# Nanobody edits against a DUF1805 domain-containing protein

The target was a DUF1805 domain-containing protein from Massilicoli timonensis.

Target sequence: MKTMQLHGEYFIAVTIRLPHNEIRLITCTHGILCTAQFSVSFTQEHRSQCVMAIVEQGDSFEELLESQIISCTAAAAAKGITVGMSGEEALFGMFS

Starting nanobody, numbered sequentially along the chain: EVQLVESGGGLVQAGGSLRLSCVASGITVGNHDMAWYRQPPGNERDWVATIGRNYIRYADSVKGRFTVSRDNAKNTLYLQMNSLEPEDTATYYCWDLRSRIWGQGTLVTVSS

Modelled complex:
Amino acid sequence: MKTMQLHGEYFIAVTIRLPHNEIRLITCTHGILCTAQFSVSFTQEHRSQCVMAIVEQGDSFEELLESQIISCTAAAAAKGITVGMSGEEALFGMFS
Amino acid sequence: EVQLVESGGGLVQAGGSLRLSCVASGITVGNHDMAWYRQPPGNERDWVATIGRNYIRYADSVKGRFTVSRDNAKNTLYLQMNSLEPEDTATYYCWDLRSRIWGQGTLVTVSS
Repeated sequence: MKTMQLHGEYFIAVTIRLPHNEIRLITCTHGILCTAQFSVSFTQEHRSQCVMAIVEQGDSFEELLESQIISCTAAAAAKGITVGMSGEEALFGMFS
Repeated sequence: EVQLVESGGGLVQAGGSLRLSCVASGITVGNHDMAWYRQPPGNERDWVATIGRNYIRYADSVKGRFTVSRDNAKNTLYLQMNSLEPEDTATYYCWDLRSRIWGQGTLVTVSS
């Protein structure tokens, strides 16, 4: 895990190394920007309580930030996060 | 193509005010989260302010002195800078969080 600073705020950049894969996500106290692969590890009940913005692929943290959101949880939508936003835009939407 | 053009920079005495403009094309400013950054001479680019659809945030160093706003009819982002200090001297850039595009910048020099 590494600390990442964007726009004066601190985030945690996480790489999970698996035998045949790597999963990347960026998290803070207000929510999670992650891949579709990671999002399936949550039950529907837990996802309904989480602010999550989901991109298709995250082979680097830059890719997470520049990619378009393909889905988000209801809690994220309540904050104005929508499909088509960039990951960076979605992360800062979590602070609303 | 997305273009952002900053203007309104100049030389101003400490305590003065300036309003910067960022005119956008290729995007609709009201639909994107937009930010102002600044780069002091010889230093890194520092975050100043972000305006989203449901939030506005400021760096601690400018809070209470700077106001970000936008005029959707003119597709323009503004930064009103009051009570300017010499440490506010920098090139100011606008940033579109969605397309991740910078403008060319406008220079603000605050003299004592």

Every structure here, and every gain, loss or lack of change, was computed rather than measured.

## Design 1: L97→V, R98→S, R100→G

These CDR3 edits were predicted to weaken binding. Binder L97 had packed against target E88, E89 and F92, while binder R98 and R100 had formed salt bridges with target E89 and E88, respectively. The variant could not be placed reliably, perhaps because the smaller, neutral residues gave up both packing and charge pairing. The starting nanobody remained the current lead.

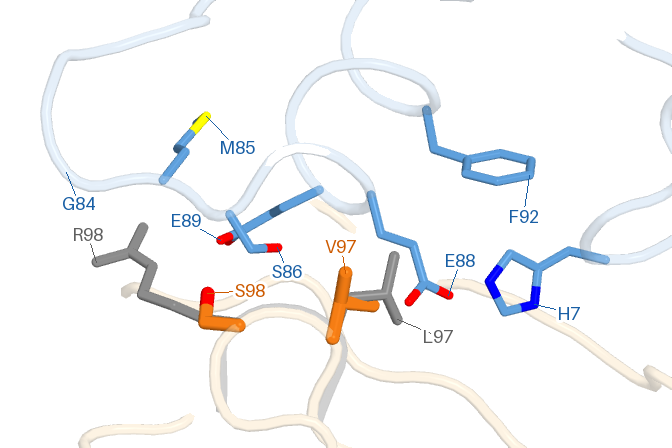
L97→V and R98→S overlaid on the earlier pose near target S86, E88, E89 and F92, with old side chains gray, new ones orange and target residues blue. These views use one predicted model apiece and draw its polar contacts as dashes; only those that persist from model to model count as bonds in the text.

## Design 2: Y55→F, R57→M

Predicted affinity was lower with this CDR2 pair, which was dropped. Binder Y55 had rested on target F92 and S96, and binder R57 had hydrogen-bonded to the backbone of target F95. Methionine cannot donate that bond, but no dependable pose emerged to show whether this mattered.

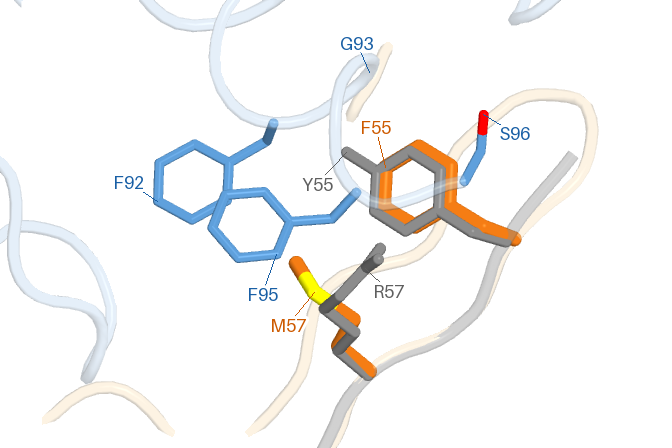
Y55→F and R57→M overlaid on the earlier pose beside target F92, F95 and S96.

## Design 3: W95→N, R98→F, R100→K

The modelled interface deteriorated, and these CDR3 edits were discarded. Binder W95 had hydrogen-bonded to target E88, and phenylalanine at binder position 98 could not replace the salt bridge to target E89. With the new pose uncertain, no single edit could be blamed.

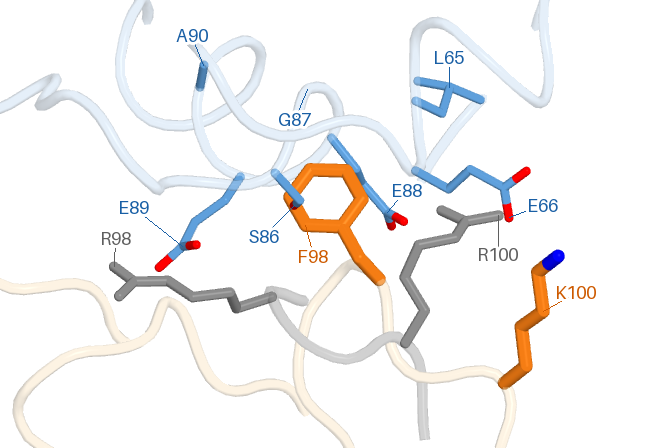
R98→F and R100→K overlaid on the earlier pose near target E66, E88 and E89.

## Design 4: D33→F, R57→S

This pair was predicted to strengthen binding and became the current lead. In CDR1, binder D33 had made a backbone hydrogen bond to target E89 but also held a like charge near it. F33 instead packed against target E89, F92 and G93, plausibly relieving repulsion. Binder S57 made no lasting contact, while binder W47 (framework) and T50 (CDR2) gained hydrogen bonds to the backbone of target H7.

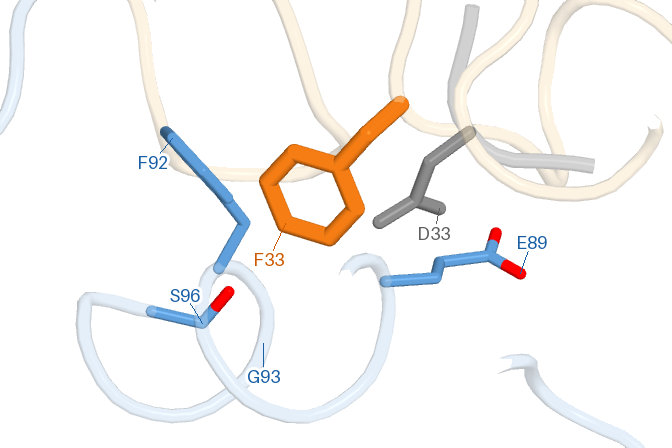
D33→F beside target E89, F92 and G93.

## Design 5: T50→D, R98→W

Predicted affinity fell sharply, so the current lead stood. Binder T50 had bonded to the backbone of target H7 and touched target F92, and binder R98 had paired with target E89. The pose was unresolved, but adding an acid and removing a base probably suited this glutamate-rich surface poorly.

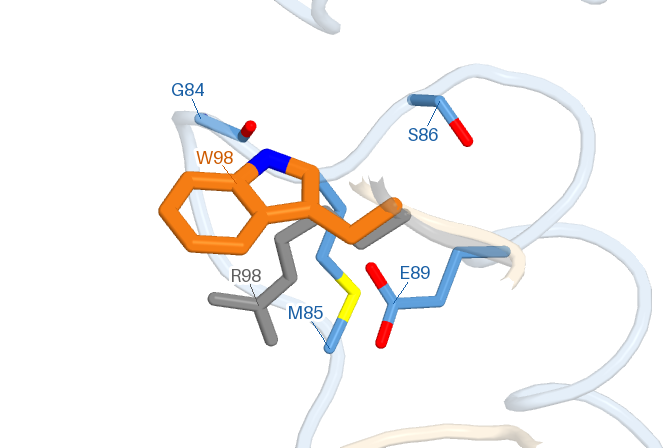
R98→W overlaid on the earlier pose near target M85 and E89.

## Design 6: N31→Q, F33→I, L97→I

Together these edits were predicted to be harmful and were not kept. Binder N31, in CDR1, had only grazed target E89, and Q31 found no stable partner. Binder I33 retained target F92 but lost E89 and G93. Binder I97 added packing on target E88 but lacked leucine's backbone hydrogen bond to target S86. These losses, with that of the bond between binder Y55 and target E9, may have outweighed the gains.

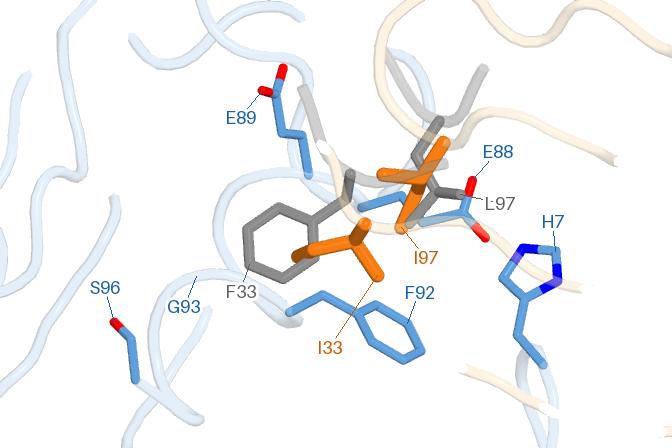
F33→I and L97→I among target H7, E88, E89 and F92.

## Design 7: Y55→H, L97→F

The modelled interface deteriorated badly, and both edits were abandoned. Binder Y55 had hydrogen-bonded to target E9 and lain against target F92 and F95, while binder L97 sat against target H7 and F92. Histidine has less reach than tyrosine and phenylalanine more bulk than leucine, though without a trustworthy pose any misfit remained conjecture.

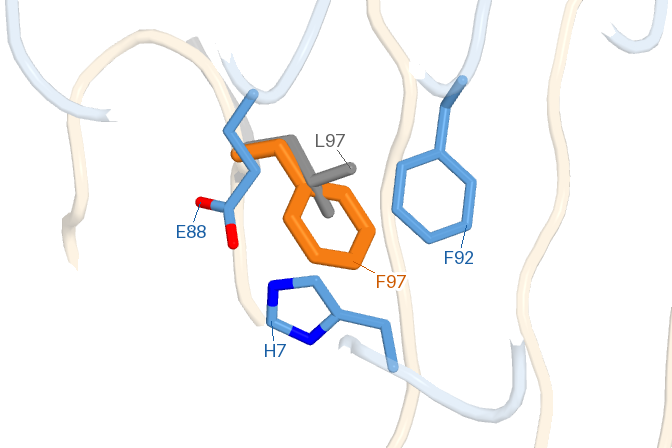
L97→F overlaid on the earlier pose near target H7, E88 and F92.

## Design 8: F33→R, Y55→S

These edits were predicted to weaken binding greatly and went no further. Both removed binder rings that had covered target F92. No convincing pose was found, suggesting that a possible charge pair between binder R33 and target E89 did not compensate.

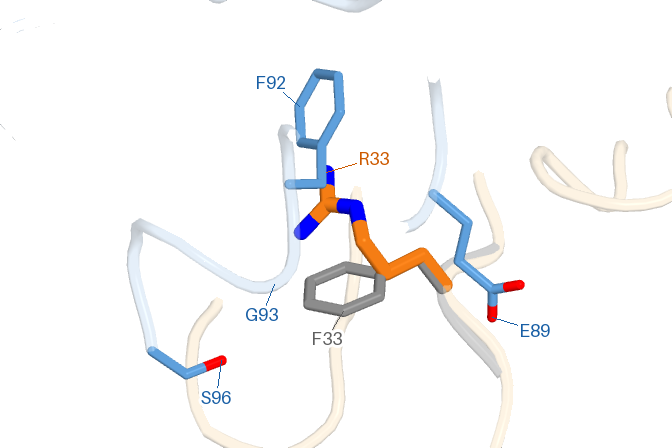
F33→R overlaid on the earlier pose near target E89, F92 and G93.

## Design 9: S57→R, R100→K

Predicted affinity was higher, making this design the current lead. Where serine had lacked a partner, binder R57 formed a salt bridge with target E9, rather than its original bond to target F95. Binder K100 kept the salt bridge to target E88 but lost packing on target E66. The new charge pair was a plausible source of the gain, although neither edit was tested alone.

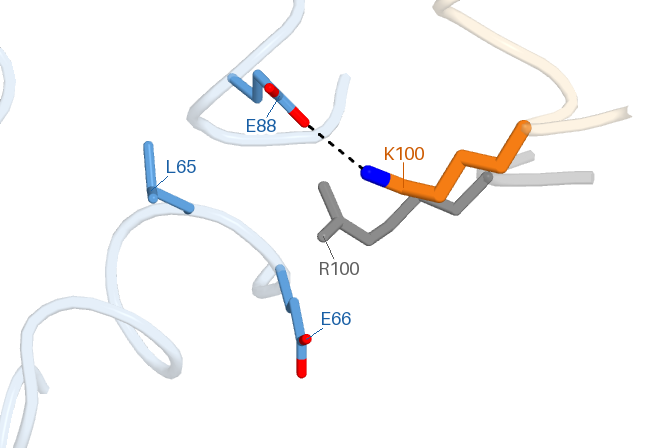
R100→K near target L65, E66 and E88.

## Design 10: F33→L, L97→Y

This combination was predicted to be very harmful and was set aside. Binder F33 had packed on target F92 and G93, and binder L97 on target E88 and F92. The variant had no reliable pose; tyrosine may have been too large for the space leucine had occupied.

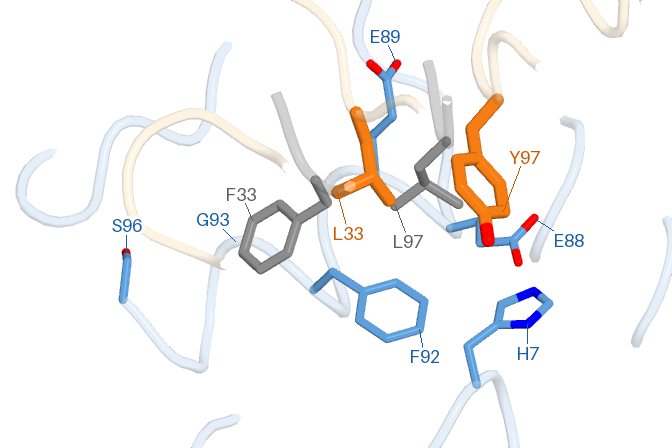
F33→L and L97→Y near target H7, E88, F92 and G93.

## Design 11: L97→F, R98→T

Predicted affinity was much lower, leaving the current lead unchanged. Binder F97 still touched target F92 but exchanged target E88 for H7. Binder T98 offered target E89 a hydrogen bond in place of arginine's salt bridge and packing, probably a poor substitute beside a negative charge.

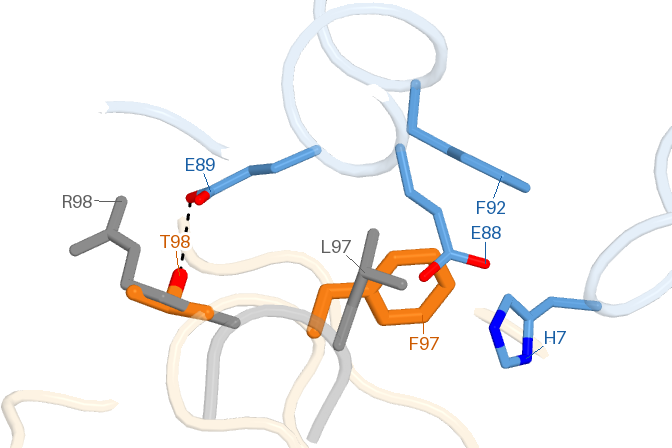
L97→F and R98→T beside target H7, E88, E89 and F92.

## Design 12: T50→P, R57→K

The pair was predicted to weaken binding and was not adopted. Binder K57 preserved the salt bridge to target E9 and added a hydrogen bond to the backbone of target G8. However, binder P50, which cannot donate a hydrogen bond, only brushed target H7, and binder W47 also lost its bond to that residue's backbone. Loosening around target H7 may have dominated.

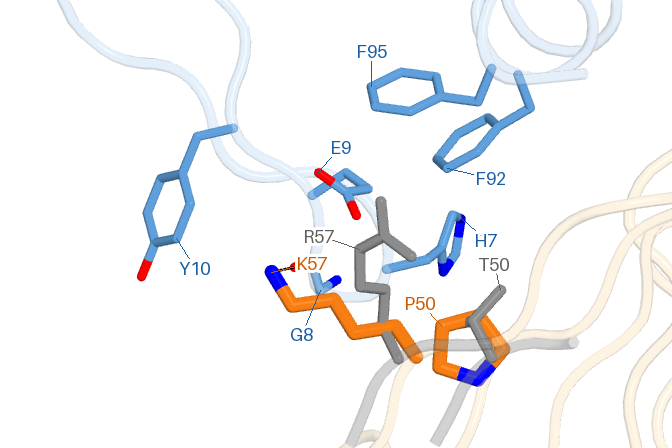
T50→P and R57→K near target H7, G8 and E9.

## Design 13: F33→S, Y55→M, K100→R

The modelled interface improved greatly, and this design became the current lead. Binder S33 gave up target F92 and G93 but restored the backbone hydrogen bond to target E89, without aspartate's charge. Binder M55 lost tyrosine's bond to target E9 and spread across target F92, G93, F95 and S96, a patch plausibly suited to a flexible, nonpolar chain. Binder R100 kept the salt bridge to target E88, bonded to the backbone of target L65 and packed on target E66 and S86.

The pose also shifted. Binder W47 and T50 now bonded to the side chain of target H7 rather than its backbone, while framework Y37 lost its bond there. The gain could not be assigned to any one edit.

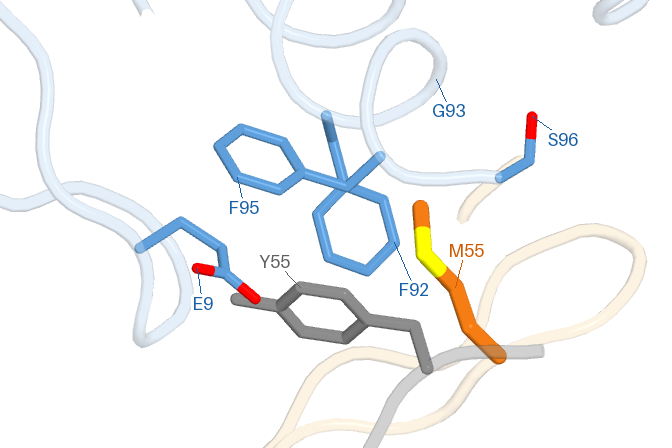
Y55→M beside target E9, F92, G93, F95 and S96.

## Design 14: A35→L, M55→F, R100→K

Predicted affinity dropped steeply, and the edits were rejected. Binder A35, in CDR1, had lain just within reach of target H7, where leucine might crowd. Phenylalanine might follow the target F92–S96 patch less well than binder M55, and lysine has fewer hydrogen-bond donors than binder R100. An uncertain pose left these possibilities open.

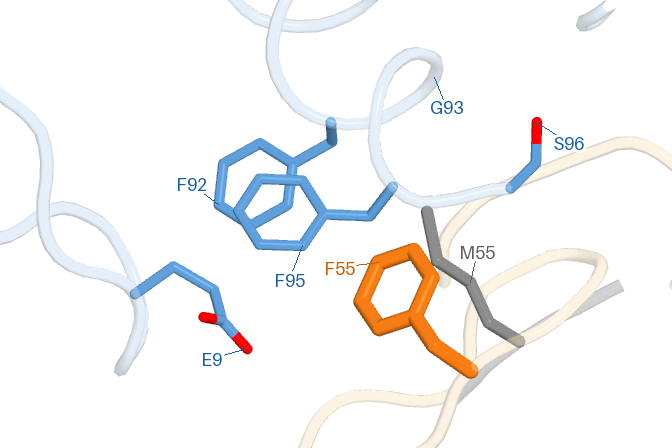
M55→F near target F92, G93, F95 and S96.

## Design 15: T50→I, R100→N

These edits were predicted to be severely harmful, so the current lead held. Isoleucine removed the hydroxyl with which binder T50 could bond to target H7, and asparagine lacked the charge that paired binder R100 with target E88. Either loss might explain why no credible pose formed.

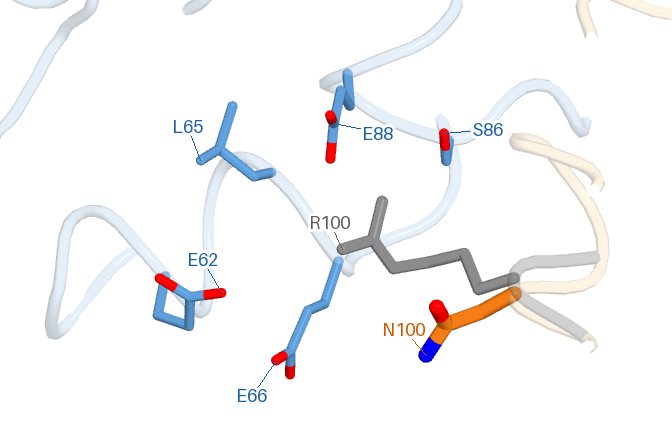
R100→N overlaid on the earlier pose near target L65, E66 and E88.

## Design 16: R57→V, L97→Q

The modelled interface deteriorated substantially, and neither edit was retained. Valine could not reproduce the salt bridge from binder R57 to target E9, and glutamine put a polar group where binder L97 had packed against target H7 and E89. The pose was too doubtful to separate their effects.

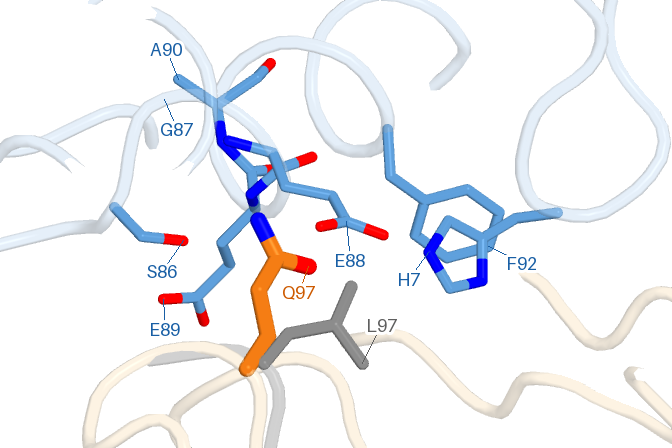
L97→Q overlaid on the earlier pose near target H7, S86 and E89.

## The overall best design

Design 13 was best, with a confidently modelled interface and far higher predicted affinity than the start. Binder positions 57 and 100 had returned to arginine, leaving D33→S and Y55→M as the net edits.

Final sequence: EVQLVESGGGLVQAGGSLRLSCVASGITVGNHSMAWYRQPPGNERDWVATIGRNMIRYADSVKGRFTVSRDNAKNTLYLQMNSLEPEDTATYYCWDLRSRIWGQGTLVTVSS

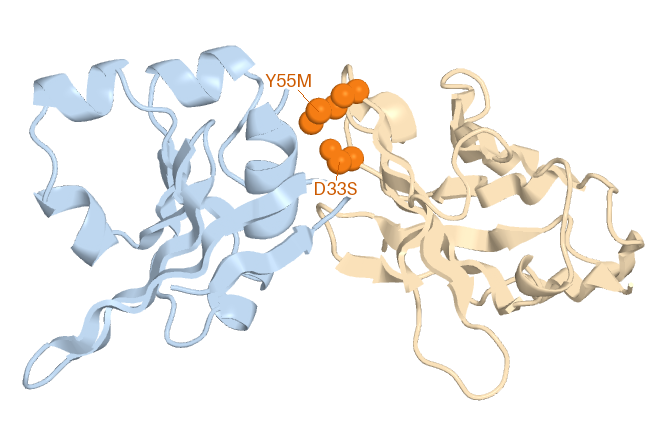
The final complex, with the target pale blue, the binder pale orange and side chains differing from the start as orange spheres.

## What the predictions favor

The predictions favored positive charges facing the target's glutamates: binder R57 at E9, R98 at E89 and R100 at E88, though lysine at 100 also featured in an improved design. They favored a neutral residue at binder position 33, best serine, and flexible, nonpolar M55 across target F92–S96. Binder W47 and T50 supplied hydrogen bonds and packing at target H7, W95 packed on target E88, and L97 fitted against target H7 and E89 while its backbone bonded to target S86.

Since edits always came in groups, the cautions are inferences. The models argue against an acid near target E89, neutralizing binder position 98 or 100, losing the hydroxyl at binder position 50, and replacing binder L97 with aromatic, polar or β-branched residues.